A surface that mixes exposed backbone, greasy side chains and scattered charges asks several things of a binder at once. The backbone needs hydrogen-bond partners, the hydrophobic patches need covering with the right shape, and the charges need water or a compatible neighbour. That was the problem posed to a 91-residue minibinder by the COR domain of roco6, a probable serine/threonine-protein kinase from Dictyostelium discoideum. All structures and binding effects here were computed, not measured in a laboratory.

Target sequence: PELYLKLEKLIIKKRSTLVPPVLTWQSFSQMVLSNLDFHDEIHVKVATKALVPLGSISFFDEPGLDQYVFLDPQWLTGVFSSIITTKHKFIKDGVLKKSDLYQIWKPPHFIEDEGLHSLLINLLERFELMFPLDS

Starting binder: LNSQLNSPELKFPVYEERNETKGMSRSGTIKKIAQFFKEKAKKFPGLRPIIRKILKTFMVDNFRPEIDAAGGDAAAAEAEVRAAADAAFDA

In silico complex, binder last:
């Protein structure tokens, strides 16, 4: 419990220095092991997953989704809301061209990271918020 | 990768749900869209707070013309939309 509070504080501190507030699982786990007295990566993962329901962090421990940790769940909300909105005209008859998605997801709020973009697309698909028409 | 060369198309079913709300009251529209998002949230309970926020933002965006038309009452009108979305999501 005390170690979990320290983890949450570390997440909040690191969140403020990242744009976007996303780390690979490898970088996140090494940061935690370097700064806090966790025993190993497995211990870090258990603690990280315990913080997910509390809203402190977003992490999806499923195949194909577990390569990234979202230190700010509000940022992730913004990512999905940037597409799922009536404000823009990219969506026609419920369909978006993937090239238009990359116009929505561009600097300064996103870095060009094909792995992150692929994971965000996988999340949308897994949540059944989107599906590819020609996959 | 061929997906970059052929700009694949991505379908977002929430827009089909929205199209089905044409002619409905504001309350009816919010309930229908909220049900769509509730069903998606069931698969990943840890994501429920994120999906709730997406719903609320989507409804505010959808009713933006009506909210702005309230003039000096626009903040209250927006709060009403957000509250109705929360209530429908929790129903």
């Amino acid at each position: 419990p005390e170690l979990y509070l320290k983890l949450e504080k570390l997440i909040i501190k690191k969140r403020s220095t990242l744009v976007p507030p996303v780390l690979t699982w490898q970088s996140f786990s090494q940061m935690v092991l370097s700064n806090l007295d966790f025993h190993d990566e497995i211990h870090v993962k258990v603690a990280t997953k315990a913080l997910v329901p509390l809203g402190s962090i977003s992490f999806f421990d499923e195949p194909g989704l577990d390569q990234y940790v979202f230190l700010d769940p509000q940022w992730l909300t913004g990512v999905f809301s940037s597409i799922i909105t009536t404000k823009h005209k990219f969506i026609k008859d419920g369909v978006l061209k993937k090239s238009d998605l990359y116009q929505i997801w561009k600097p300064p709020h996103f870095i060009e990271d094909e792995g992150l973009h692929s994971l965000l697309i996988n999340l949308l698909e897994r949540f059944e918020l989107m599906f590819p028409l020609d996959s | 990768l061929n997906s970059q060369l052929n700009s694949p198309e991505l379908k977002f079913p929430v827009y089909e749900e929205r199209n089905e709300t044409k002619g409905m009251s504001r309350s009816g529209t919010i309930k229908k869209i909220a049900q769509f998002f509730k069903e998606k949230a069931k698969k990943f309970p840890g994501l429920r707070p994120i999906i709730r926020k997406i719903l609320k933002t989507f409804m505010v965006d959808n009713f933006r013309p009506e909210i702005d038309a309230a003039g000096g009452d626009a903040a209250a009108a927006e709060a009403e939309v957000r509250a109705a979305a929360d209530a429908a999501f929790d129903a």

The binder met the target with a short strand, three helices and their adjoining loops. Each round edited the best design so far, called the parent.

Round 1 tried G46E/P49L, at two positions in binder helix 3 that had no lasting contact with the target. Carrying both edits, the binder was essentially unchanged in predicted binding, and the parent stayed. The new glutamate sat near the like charge of target E62, while the leucine only grazed target P53, L54 and G55, probably burying too little surface to matter.

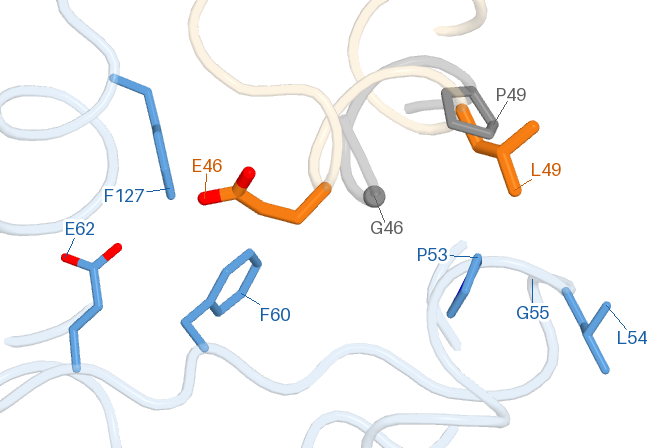
G46E/P49L near target P53, L54, G55 and E62, with old side chains in gray, new ones in orange and target residues in blue. Throughout, dashed lines are the polar contacts of just the one model drawn; only those that persist from model to model count as bonds in the text.

Round 2 made P8W/I54V. The loop proline had lain against target K98, bonded backbone to backbone, and the helix 3 isoleucine had touched target F80 and I84. The variant showed reduced predicted binding and was dropped. The tryptophan reached target L101, I121 and E125, but the binder shifted and its strand lost backbone bonds to target L96 and L133. The shorter valine also lost target F80, so either edit could have been responsible.

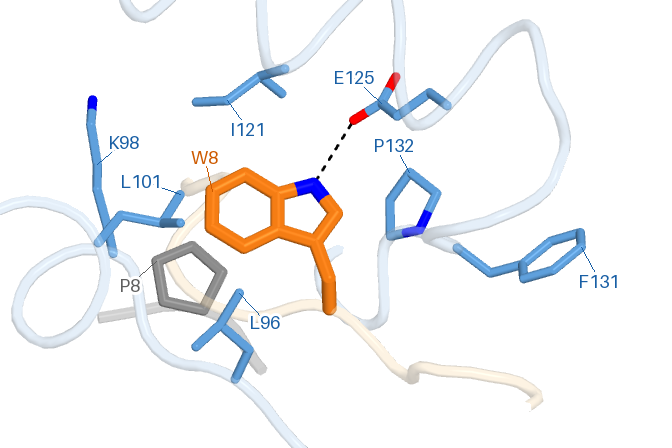
P8W among target K98, L101, I121 and E125, with the old binder laid onto the new pose.

Round 3 brought S7E/D61S. The loop serine had hydrogen-bonded to target S99, and the helix 3 aspartate had bonded to target T85 and formed a salt bridge with K87. Relative to the parent, computed affinity was slightly lowered, and neither edit was kept. The glutamate preserved the bonds to target S99, whereas the new serine bonded only to target T86. Losing the salt bridge may explain the small cost.

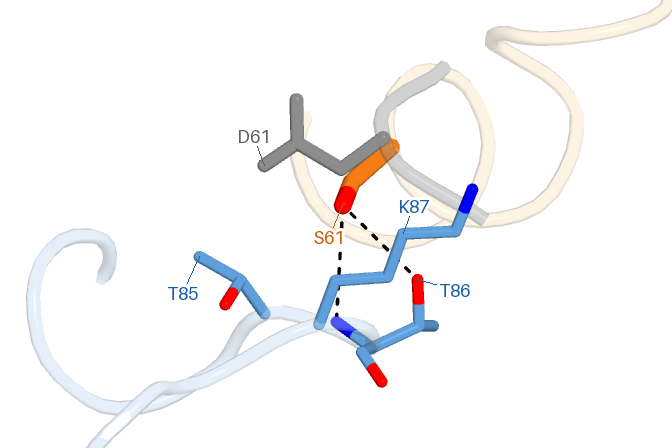
D61S beside target T85, T86 and K87.

Round 4 tested P13Y/K40Y. The helix 1 proline had rested on target F131, and the helix 2 lysine had paired with target E128 and touched L129. In silico, the edits lowered affinity sharply, and they were discarded. Binder Y13 added a backbone bond to target L129, while binder Y40 met target F127 and L129 but could not supply the salt bridge. Binder D61 also lost its bridge to target K87. Lost charge pairing and lost proline rigidity were both plausible causes.

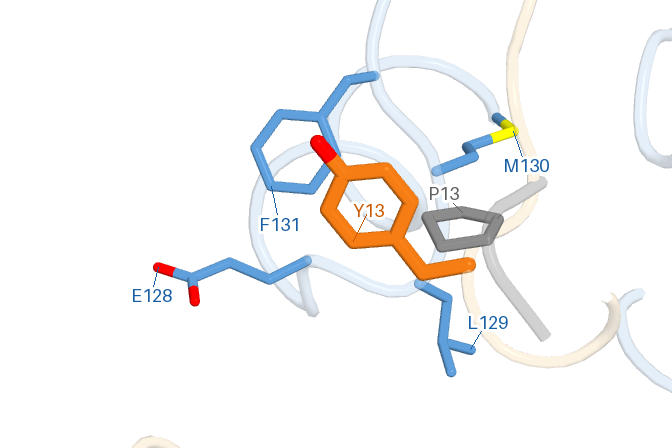
P13Y beside target L129, M130 and F131.

Round 5 made one strand edit, E9Y. The glutamate had touched target V95 and L133, close to the negative charge of target D134. Carrying E9Y, the binder was improved in predicted binding and became the parent. The tyrosine kept both contacts and the backbone bond to target L133, and added target K97. It probably helped by replacing a repulsive charge with a broad ring, a kind of side chain that also suits strands.

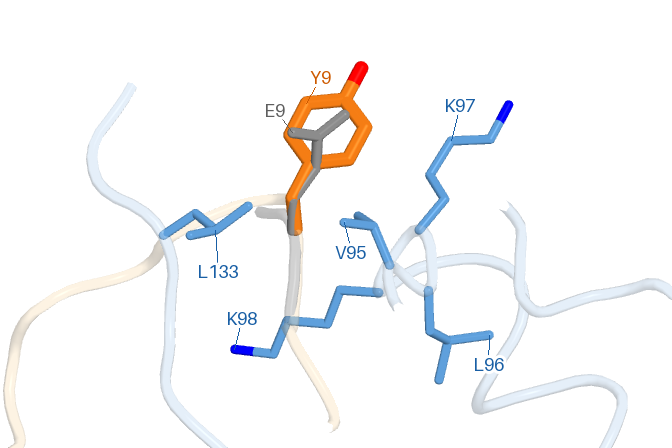
E9Y with target V95, K97 and L133.

Round 6 tried Y9H/I54L, replacing the tyrosine over target V95, K97 and L133 and the isoleucine against target F80 and I84. The variant showed weaker modelled binding, so the E9Y parent remained. Histidine kept the same partners, while leucine exchanged target I84 for S81. A smaller ring may have covered less surface, or leucine's different branching may have fitted the hydrophobic patch less well.

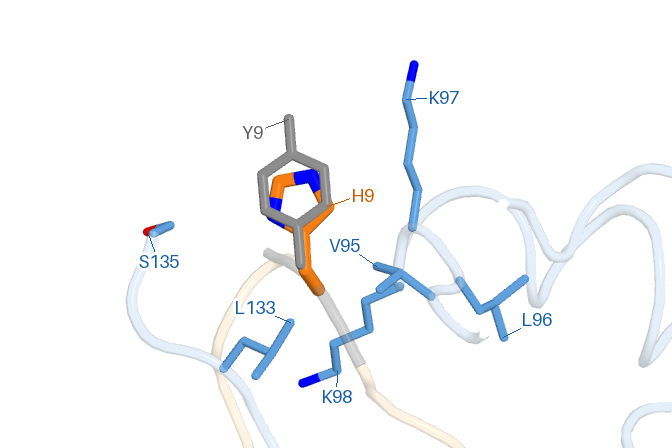
Y9H with target V95, K97 and L133.

Round 7 turned to helix 1 with P13T/R18H. The proline had contacted target F131, and the arginine target T86. Predicted affinity fell relative to the parent, and the pair was set aside. Both new residues kept those partners, so the local contacts did not explain the result. Elsewhere, binder D61 lost its salt bridge to target K87, which could reflect a subtle change in seating.

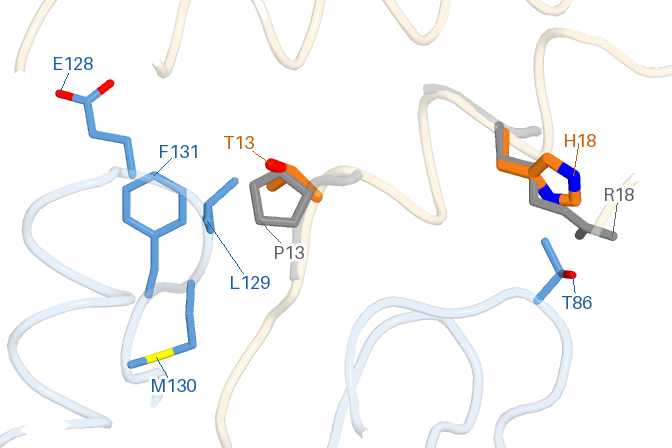
P13T/R18H near target T86, L129 and F131.

Round 8 made F12W/I50M. The phenylalanine, just past the strand, had nestled among target I83, I91, L96 and M130, and the helix 3 isoleucine had touched target L76. In silico, the pair lowered affinity and was rejected. Methionine extended to target T77 and F80, while tryptophan gained target I84 but lost I91 and L96. The larger ring may have fitted this pocket poorly, although its effect was not isolated.

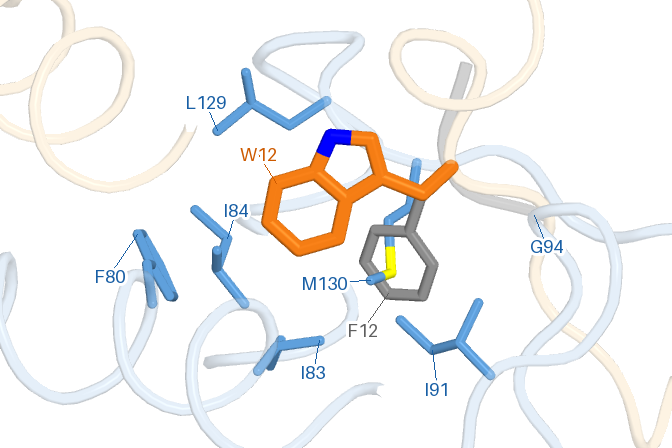
F12W among target I83, I84, I91 and M130.

Round 9 placed L47Y/I51Y in helix 3, where the leucine had touched target F127 and the isoleucine target L129. With these edits, predicted binding was about the same, and the parent stood. Binder Y47 added target F60, and binder Y51 hydrogen-bonded to the backbone of target F127. However, binder F44 lost target E62 and F127, so the gains and losses may have cancelled.

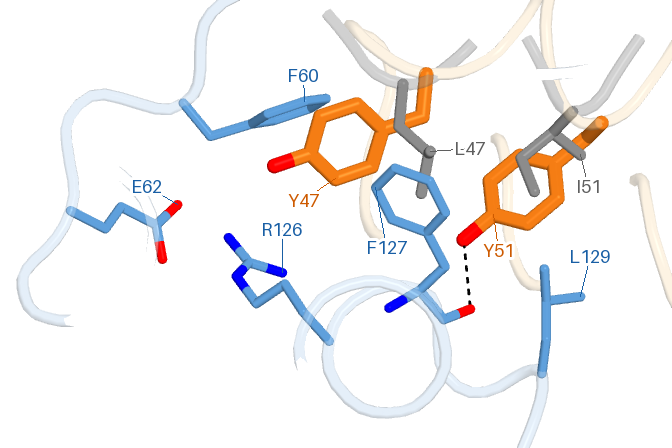
L47Y/I51Y near target F60, F127 and L129.

Round 10 tested G46E/K53G in the same helix. The glycine had only brushed target V52, and the lysine had lain against target T77. The variant showed improved predicted binding and became the parent, with E9Y retained. Binder E46 again sat near target E62, and binder G53 made only faint contact with target T77 and S81, which hardly explained a gain. Nearby, though, binder L47 reached target F60 and binder I50 reached target F80. Removing the long lysine may have let the helix settle closer, but neither edit was tested alone.

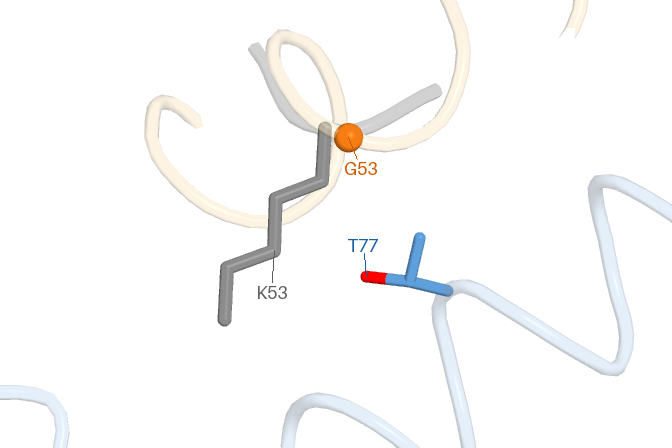
K53G beside target T77.

Round 11 considered K11H. This strand lysine had touched target F131 and L133 and shared a backbone hydrogen bond with the former. Computed affinity was neither clearly raised nor lowered, and the parent kept its lysine. Histidine reproduced all those contacts, suggesting that a full positive charge was not needed here.

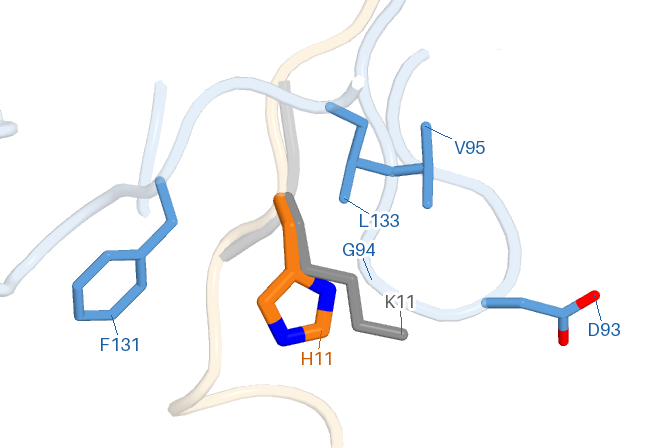
K11H beside target V95, F131 and L133.

Round 12 edited two loop residues with F12Q/F44K. The first phenylalanine had contacted target I83, I84, L96 and M130, and the second target R126, F127 and E128. In silico, affinity dropped, and the edits went no further. Glutamine bonded to the backbone of target I83 but lost L96, while lysine formed a salt bridge with target E62 and kept only F127 of the old partners. The new polar bonds apparently did not repay the loss of aromatic surface.

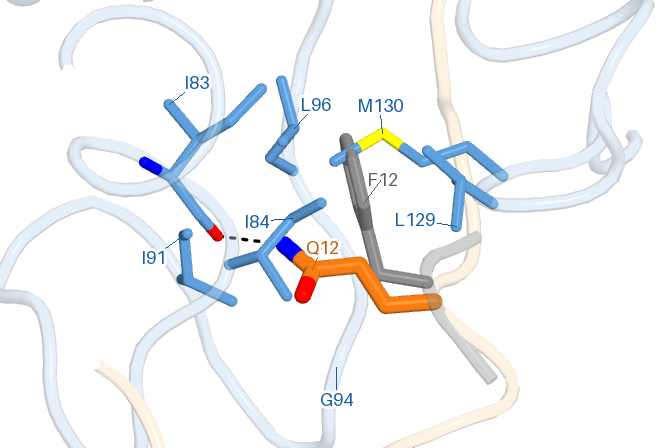
F12Q among target I83, I84, L96 and M130.

Round 13 tried K11Y/K43R. The strand lysine had rested on target F131 and L133, and the helix 2 lysine had paired with target E128. Carrying the pair, the binder was about level with the parent in predicted binding and did not replace it. Tyrosine touched target G94 and L133 and held the backbone bond to F131, while arginine maintained the salt bridge. Each probably preserved what mattered at its position.

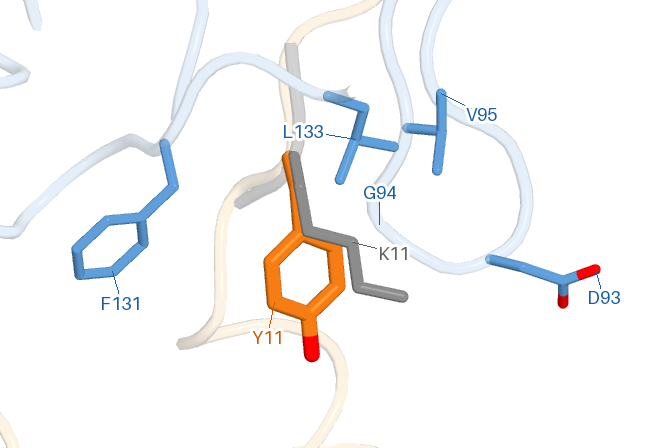
K11Y beside target G94, F131 and L133.

Round 14 combined K11H/L47M, changing that same strand lysine and the helix 3 leucine that lay against target F60 and F127. The variant showed stronger predicted binding and became the parent. Histidine kept the backbone bond to target F131 and the contact with L133, while methionine added target F80 to the leucine's partners. Since K11H alone had been neutral on the same parent, L47M was the likely source of the gain, its flexible chain perhaps fitting better among the aromatic rings.

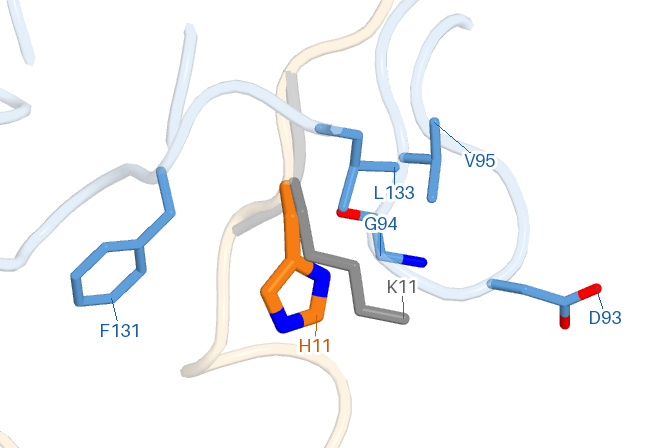
K11H near target G94, F131 and L133.

Round 15 took up P13M/F37L. The proline had sat against target F131, and the helix 2 phenylalanine against target L129. Relative to the parent, computed affinity was greatly lowered, and both edits were dropped. Methionine gained contact and a backbone bond with target L129, which the leucine now scarcely reached, and binder F12 lost target I84. Replacing the proline may have disturbed the neighbouring pocket, though the smaller residue at binder position 37 could also have contributed.

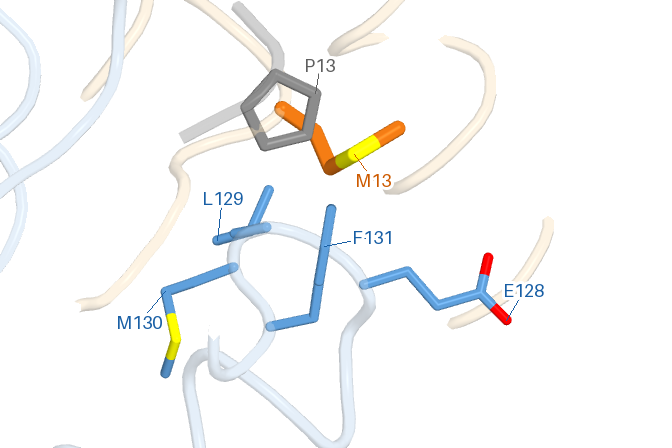
P13M beside target L129, M130 and F131.

Round 16 made L1Y at the binder's N-terminus, where leucine had no persistent target partner. In silico, the edit left affinity about the same and was not adopted. Tyrosine found no stable partner either, as might be expected at the tip of a mobile tail.

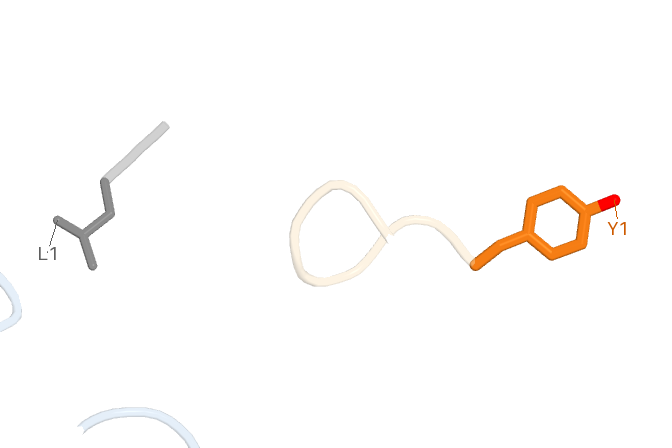
L1Y with the old binder laid onto the new pose and no target residue close enough to draw.

Round 17 tested L10V in the strand. The leucine had bonded to the backbone of target L96 and touched target L96, K98, M130 and P132. Carrying L10V, the binder was effectively unchanged in predicted binding, and the parent was retained. Valine kept the backbone bond and traded target P132 for F131, suggesting that a smaller hydrophobic residue could do much the same job.

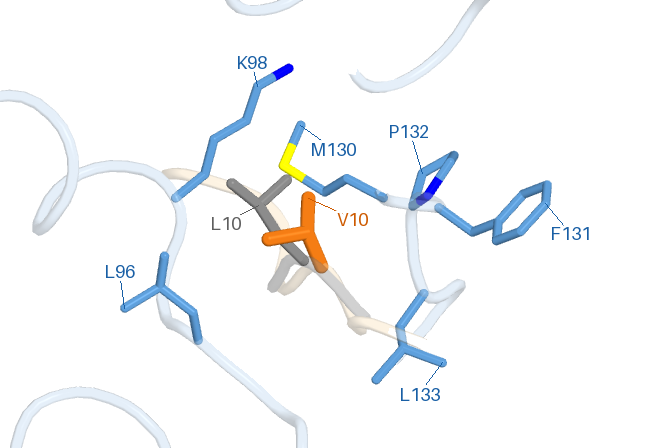
L10V among target L96, K98, M130, F131 and P132.

The best design overall was the parent from round 14, carrying E9Y/K11H/G46E/L47M/K53G. Its predicted binding was far better than that of the starting binder, and its interface was modelled with confidence.

Final binder: LNSQLNSPYLHFPVYEERNETKGMSRSGTIKKIAQFFKEKAKKFPEMRPIIRGILKTFMVDNFRPEIDAAGGDAAAAEAEVRAAADAAFDA

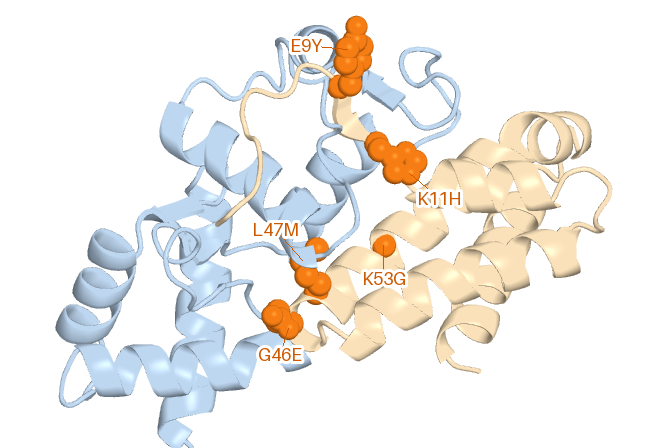
The whole final complex, with the target in pale blue, the binder in pale orange and side chains that differ from the start as orange spheres.

Taken together, the predictions favored a binder whose residues 8 to 12 formed backbone bonds with target G94, L96, K98, F131 and L133. Along that stretch they preferred tyrosine to glutamate at position 9, and accepted leucine or valine at 10 and lysine, histidine or tyrosine at 11. Binder F12 filled a hydrophobic pocket, with P13 beside it. On helix 3, they favored methionine at 47 against target F60, F80 and F127, alongside hydrophobic binder I50, I54 and F58, with glutamate at 46 and glycine at 53 supported only as a pair. Binder F37 and F44 covered the area around target F127 and L129, positive side chains at binder positions 40 and 43 met target E128, and binder D61 hydrogen-bonded to target T85.

The predictions argued against changes that disturbed the strand pairing, removed salt bridges or swapped aromatic contacts for polar ones. Every variant that replaced binder F12, P13 or I54 had weaker predicted binding. Each also carried a second edit, so the blame remained shared, but the cautious choice was to keep phenylalanine, proline and isoleucine in those places.